# Minibinder variants against a quercetin dioxygenase-like cupin

The target is a quercetin dioxygenase-like cupin family protein from Hyphomicrobiales.

Target sequence: MSARPPANGISKSIPQPIVDIRLASLEASEKVVFGPLSFYQPLIDRGETPVFMGIQTCEPGYFQPMHWHPYTECLVVLEGEANAWLIGKETEKKRGKAGDVFEFPPNVPHAFEVAGQATVRVLGVHCSPVRIVHFVDSSLVMKNGYQVLDEQLAPTY

Starting binder sequence: DEEIIERALELVREYIREQRRRSGGPPPPSPSAAGALSASSRDEAEELASRLGPSTVRIAFALVEYLLRRGYSESRILEIAREYLRHFLRRA

Folding the sequences together gives this model.
């Protein structure tokens, strides 16, 4: 999706910056569940700040389906190891560990997965006040704007 | 303009047909994907790349390859590719 519909879904007016320190705590953030293998906890998600960010926790076996954003996304690996790649480059996966950052270009479909047997936690930074996700196959089931991954969602081939 | 999208989708359709005639698997991927097209279609792809941006065209064909490998029908692939390409016209 272009910046237009999610930018259209968020106010077309310029967001007003916050005027005091705002503290968001992970423990207070409600989990958005992606089935048994992953959940997401938003931390900056109110549309006032020109980034949307949260922490995603993924168990071994988790795979994020091919999707894209009309803005840059960064994933900072906080815990564990992850593989990520761009569409058409499935044989050129990049592997990141705690302290590494994946930077995904705008408008290029990408995916990631848990690498190995440890839980992965990533800080996802979307360079937009609102999170916008375009799945390559939009017929996949969505729940609260997130992909449900461990069921009969992918095409059988 | 929807015309640019329709022209790009004709190239995608030609690409899909060529891939299926070869049967047994997708061709080697190409950043331009033009190597799998006729000479006149390669000229058209070059022109569309100058109008849409060469990265946009390359990624559209990577998207088509991704969907072909997963067994999507021609009509579904074209539908998805159209949605992707419309994103850029709205941004222009």
């Amino acid at each position: 999706m272009s910046a237009r519909p999610p930018a259209n879904g968020i106010s077309k007016s310029i967001p007003q910056p916050i005027v005091d320190i705002r503290l968001a705590s992970l423990e207070a953030s409600e989990k958005v569940v992606f089935g048994p293998l992953s959940f997401y906890q938003p931390l900056i998600d109110r549309g006032e700040t020109p980034v949307f960010m949260g922490i995603q926790t993924c168990e071994p076996g988790y795979f994020q389906p091919m999707h894209w954003h009309p803005y840059t996304e960064c994933l900072v690996v906080l815990e564990g190891e992850a593989n990520a790649w761009l569409i058409g480059k499935e044989t050129e996966k990049k592997r990141g560990k705690a302290g590494d950052v994946f930077e995904f270009p705008p408008n290029v479909p990408h995916a990631f997965e848990v690498a190995g047997q440890a839980t992965v936690r990533v800080l996802g930074v979307h360079c937009s006040p609102v999170r916008i996700v375009h799945f390559v196959d939009s017929s996949l089931v969505m729940k609260n704007g997130y992909q449900v991954l461990d069921e009969q969602l992918a095409p059988t081939y | 303009d929807e015309e640019i999208i329709e022209r790009a989708l004709e190239l995608v359709r030609e690409y899909i047909r060529e891939q299926r005639r070869r049967s047994g698997g997708p061709p080697p991927p190409s950043p331009s994907a033009a190597g799998a097209l006729s000479a006149s279609s390669r000229d058209e792809a070059e022109e569309l790349a100058s109008r849409l941006g060469p990265s946009t065209v390359r990624i559209a064909f990577a998207l088509v390859e991704y969907l072909l490998r997963r067994g999507y029908s021609e009509s579904r692939i074209l539908e998805i590719a159209r949605e992707y390409l419309r994103h850029f016209l709205r941004r222009a």

All structures and binding effects described here are computational predictions, not measurements.

## 1. R70Y + H87Q

R70Y + H87Q is predicted to bind more weakly than the starting design, which remains the running best. Originally, binder R70 (helix 3) lies against target Y157, and binder H87 (helix 4) against target W68 and P70. The variant cannot be placed reliably, so its contacts are unknown.

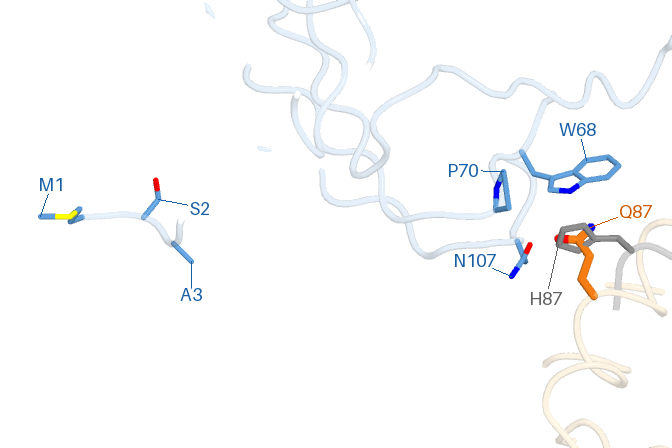
H87Q near target W68, P70 and N107, with the old side chain gray, the new one orange and target residues blue. Each close-up shows one of several predicted models, with close polar atoms joined by dashes; a bond that most other predictions lack is treated as absent in the text.

## 2. R70F + Y72G

With R70F + Y72G, predicted affinity decreases. Binder Y72, in the loop after helix 3, touches and hydrogen-bonds to target D137. Glycine has no side chain to do this, and phenylalanine removes the charge at binder position 70. Either could matter, but the binding mode is uncertain.

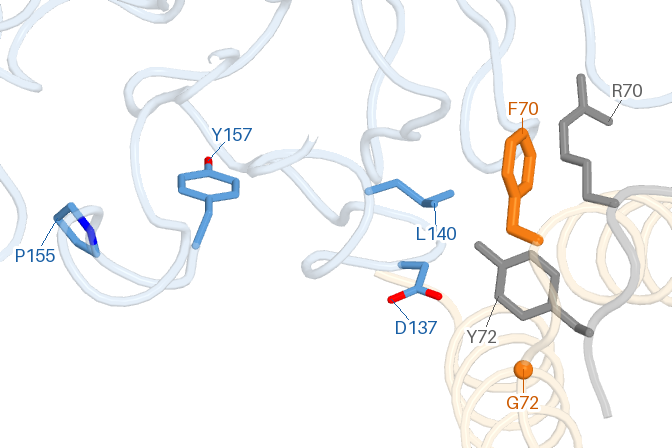
R70F + Y72G near target D137 and Y157.

## 3. I59Y + L63F + R91K

I59Y + L63F + R91K is disfavored by the calculation. The new helix 3 aromatics keep the old contacts, Y59 with target V108 and F63 with target I87 and V136, while binder F63 and Y84 also reach target P109. In helix 4, K91 loses the arginine's hydrogen bond to the target P70 backbone. The added packing may not repay that loss, or the rings may be too bulky.

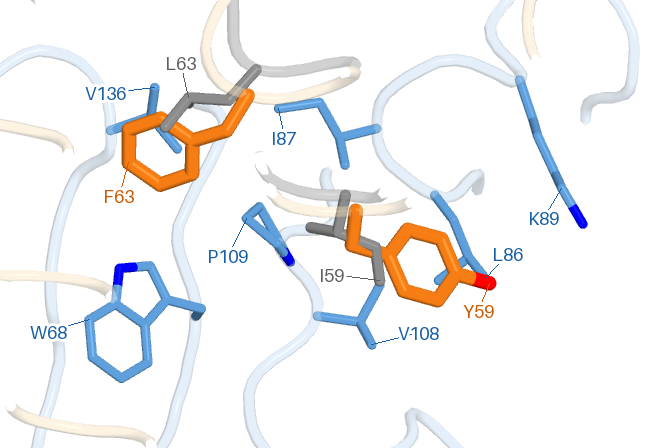
I59Y + L63F near target I87, V108, P109 and V136.

## 4. I80F + Y84I

I80F + Y84I gives a predicted loss. In helix 4 of the running best, I80 meets target V136, while Y84 rests against target W68 and hydrogen-bonds to the target N107 backbone. Isoleucine offers neither ring nor hydroxyl, a plausible cost, although no dependable complex emerges to confirm it.

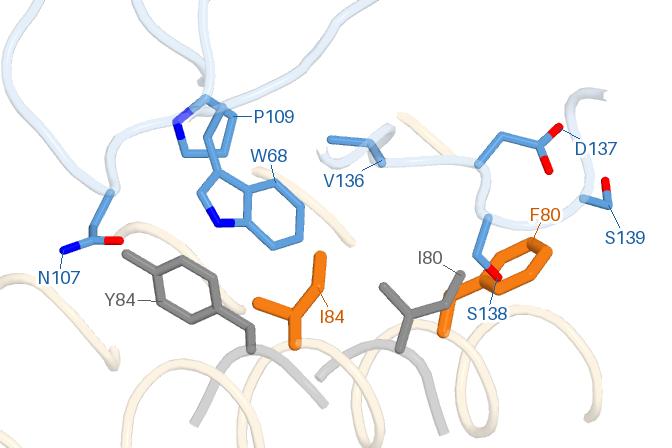
I80F + Y84I near target W68, N107 and V136.

## 5. A62F + L63T + L67I

For A62F + L63T + L67I, predicted affinity decreases sharply. The original helix 3 residues cover a hydrophobic patch: A62 touches target I87, L67 touches target V136, and L63 touches both. A large ring at 62 or a polar group at 63 may suit this surface poorly, but the variant's placement is unresolved.

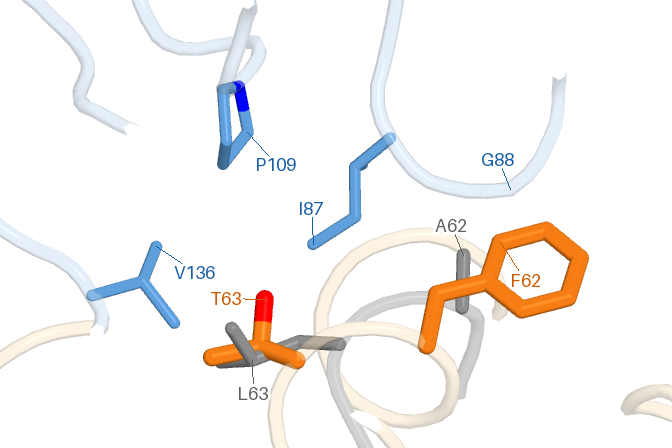
A62F + L63T near target I87, P109 and V136.

## 6. R70V + R76H

R70V + R76H is strongly disfavored by the calculation. Binder R76 (helix 4) forms a salt bridge with target D137, which a shorter, mostly neutral histidine is unlikely to reproduce. Valine likewise lacks the reach and charge of binder R70. Without a reliable model, the effects cannot be separated.

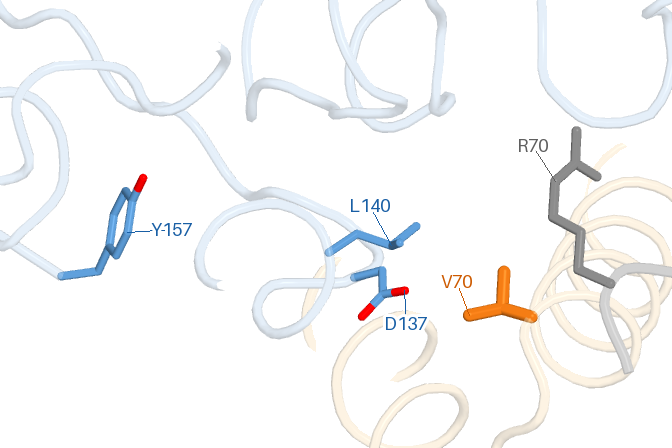
R70V near target D137, L140 and Y157.

## 7. R69Q + R76E + Y84F

R69Q + R76E + Y84F is predicted to bind more weakly, so the starting design stands. The replacements remove the charge with which binder R69 (helix 3) pairs with target E90, reverse the charge facing target D137, and delete the hydroxyl near the target N107 backbone. The variant's orientation is uncertain, and no single cause can be assigned.

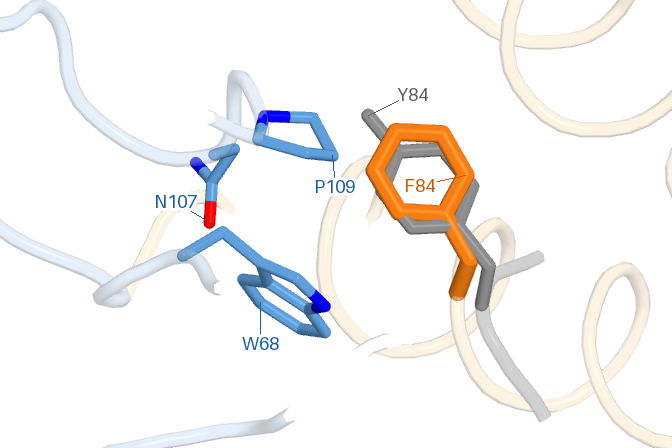
Y84F near target W68, N107 and P109.

## 8. S55Q + Y72R

With S55Q + Y72R, predicted affinity increases, and the variant becomes the running best. Binder R72 stays against target D137 and exchanges the tyrosine's hydrogen bond for a salt bridge, while binder L67 gains contact with the same aspartate. Position 55 (helix 3) has no stable target contact before or after. Charge pairing is the likelier explanation, though it is not tested alone.

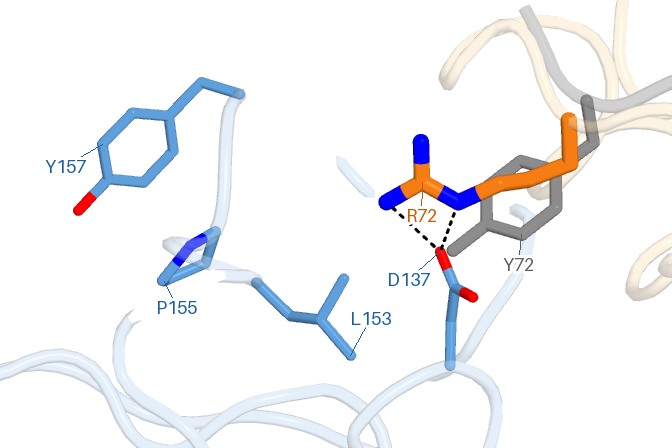
Y72R near target D137, P155 and Y157.

## 9. Y66S + H87A + R91W

The calculation disfavors Y66S + H87A + R91W. Binder Y66 (helix 3) spans target M66, I87 and V136, whereas serine only grazes target I87 and E90. Binder A87 retains little of the histidine's contact with target W68 and H134, and binder L67 loses target D137. Binder W91 trades a backbone hydrogen bond for packing against target P70 and I132, apparently too little to offset the truncated rings.

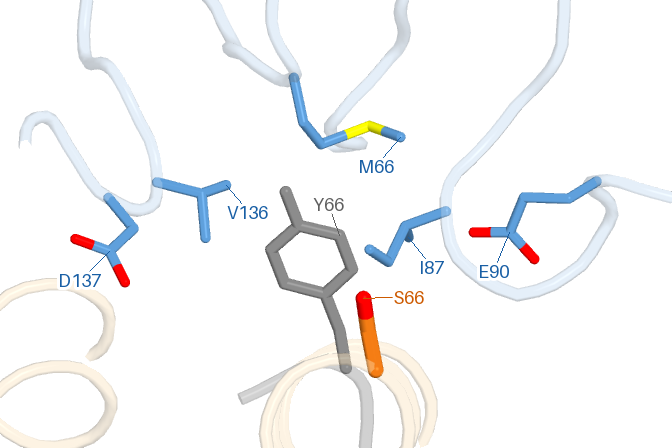
Y66S near target M66, I87, E90 and V136.

## 10. S73P + F88M

S73P + F88M yields a predicted gain and is carried forward as the running best. Binder M88 (helix 4) lies against target N107, as the phenylalanine did, and loop position 73 has no lasting target contact in either form. The contacts do not explain the gain; proline may stiffen the loop beside binder R72, or flexible methionine may fit better.

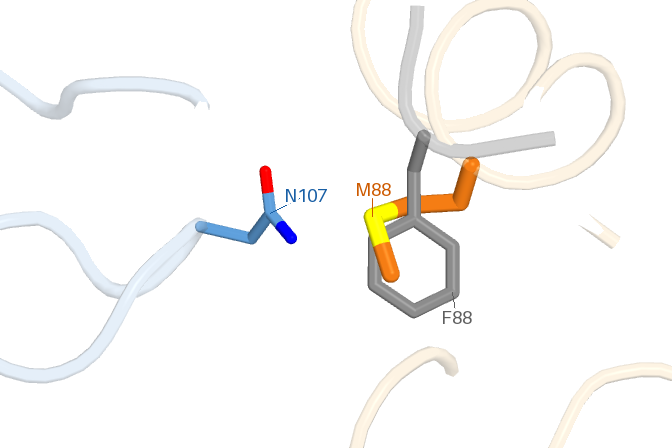
F88M near target N107.

## 11. D43R + I59V

D43R + I59V leaves predicted affinity essentially unchanged and is not retained. Binder V59 keeps the isoleucine's contacts with target V108 and P109, suggesting that a smaller aliphatic side chain suffices. Position 43 (helix 2) does not engage the target, and binder H87 gains contact with target P70 without evident benefit.

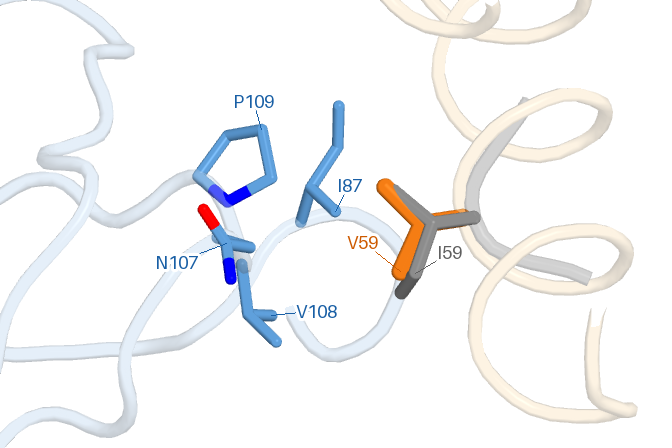
I59V near target V108 and P109.

## 12. L67E + R70S

L67E + R70S produces a large predicted loss. In the running best, binder L67 touches target V136 and D137, and binder R70 now forms a salt bridge with D137. The variant has no well-defined binding mode, plausibly because it puts an acid beside a hydrophobic residue and another acid while removing a compensating positive charge.

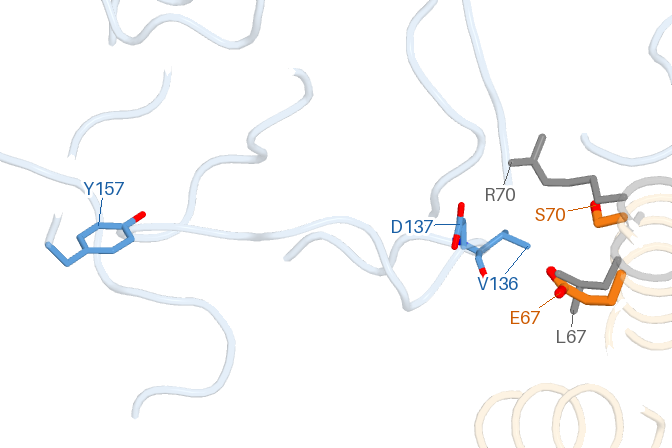
L67E + R70S near target V136, D137 and Y157.

## 13. S38P + E47A

S38P + E47A is neither favored nor disfavored by the calculation, and the running best stays. Binder positions 38 (a loop) and 47 (helix 2) make no consistent target contact before or after. The salt bridge from binder R69 to target E90 disappears, which suggests that it contributes little.

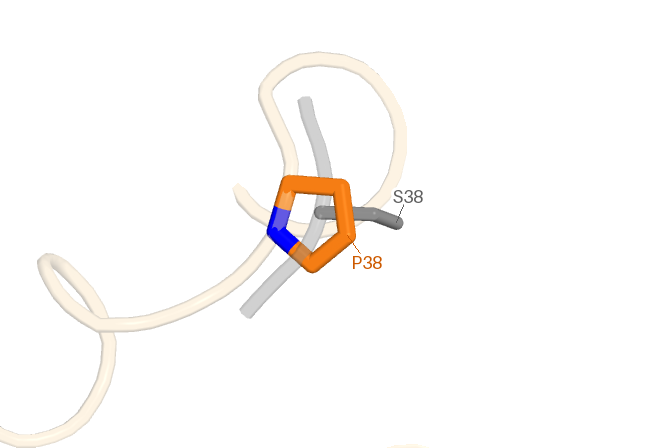
S38P, with no target residue close enough to be drawn.

## 14. A8Q + P29R + H87Y

A8Q + P29R + H87Y is predicted to bind about as tightly as the running best and is not adopted. Binder Y87 preserves the histidine's contact with target W68 and its hydrogen bond to target N107, adding packing against N107 and H134. Meanwhile, binder L67 loses target V136 and binder R70 no longer nestles against target D137, possibly canceling any benefit. Positions 8 (helix 1) and 29 (a loop) do not engage the target.

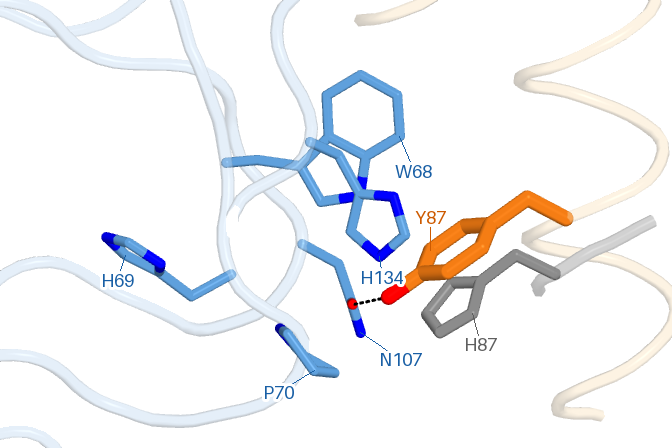
H87Y near target W68, N107 and H134.

## 15. L67V + R72N

For L67V + R72N, predicted affinity decreases. Binder V67 still touches target V136 and D137, but binder N72 offers D137 only a hydrogen bond in place of arginine's packing and salt bridge. The pairing of binder R69 with target E90 also lapses. Together with variant 8, this suggests a preference for positive charge at position 72.

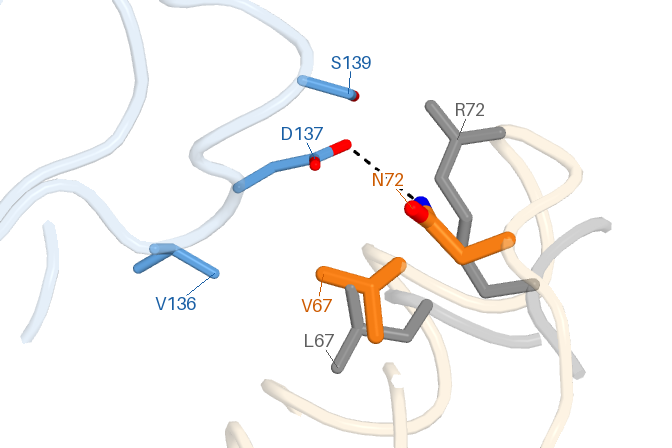
L67V + R72N near target V136, D137 and S139.

## 16. L63I + R76E + L78V

L63I + R76E + L78V is predicted to bind more tightly and becomes the running best. Binder I63 contacts target P109 instead of the leucine's partners, target I87 and V136. Binder R76 no longer holds a steady target contact by this stage, so replacing it breaks no salt bridge, but E76 brings a like charge near target D137. Binder R72 keeps its salt bridge with less packing, and position 78 (helix 4) does not engage the target. These contacts give no clear reason for the gain.

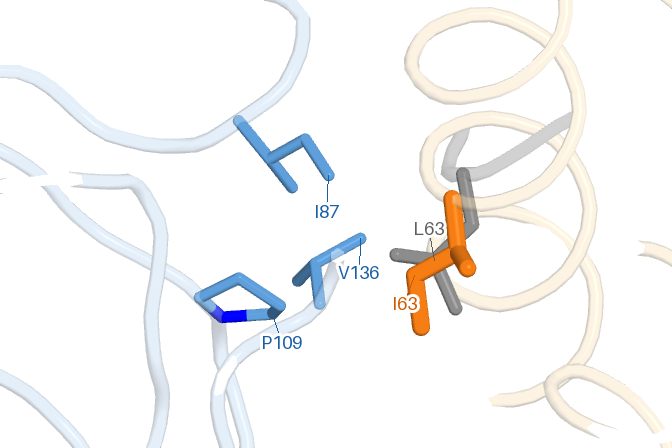
L63I near target I87, P109 and V136.

## 17. A49K + V64A

With A49K + V64A, predicted affinity holds roughly level, and the running best is kept. Neither binder position 49 (helix 2) nor 64 (helix 3) contacts the target steadily in either form. Binder I63 loses target P109 and binder R69 loses target E90, with no apparent penalty.

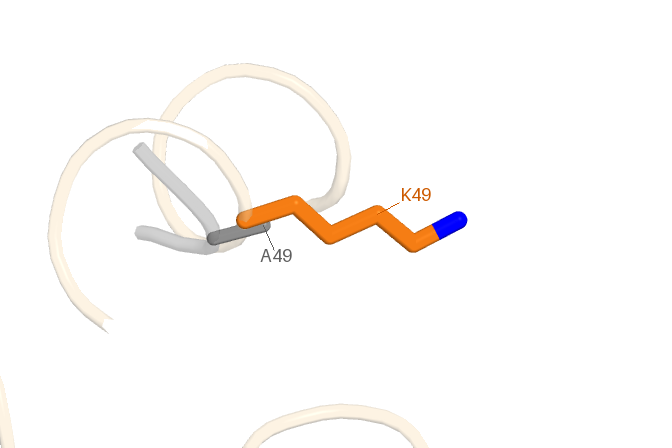
A49K, with no target residue close enough to be drawn.

## Overall best design

Variant 16 is the overall best, carrying S55Q + L63I + Y72R + S73P + R76E + L78V + F88M. It is predicted to bind far more tightly than the starting design, with a confidently modelled interface.

Final binder sequence: DEEIIERALELVREYIREQRRRSGGPPPPSPSAAGALSASSRDEAEELASRLGPQTVRIAFAIVEYLLRRGRPESEIVEIAREYLRHMLRRA

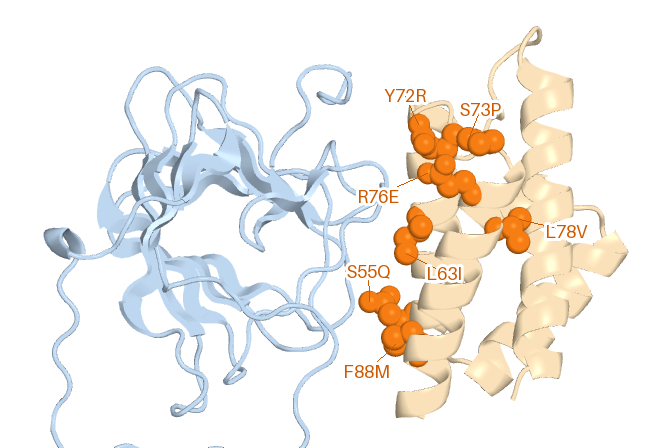
The final complex, with the target pale blue, the binder pale orange and side chains that differ from the start as orange spheres.

## What the predictions favor

The binder meets a surface made largely of target loops through helix 3, the following loop and helix 4. Because replacements are always combined, these preferences are inferences.

Near target D137, the predictions favor arginine at binder positions 70 and 72. Every variant replacing R70 is disfavored. Position 76 accepts glutamate once R72 is present, and the salt bridge from binder R69 to target E90 appears dispensable.

Against target M66, I87, P109 and V136, they favor hydrophobic helix 3 side chains: isoleucine or valine at 59, alanine at 62, isoleucine at 63, tyrosine at 66 and leucine at 67. Near target W68 and N107, they favor rings that can hydrogen-bond, namely tyrosine at binder position 84 and histidine or tyrosine at 87, with methionine alongside at 88.

The predictions argue against added aromatic bulk at binder positions 59, 62 and 63, an acid at 67, loss of positive charge at 70 or 72, and removal of the rings at 66, 84 or 87.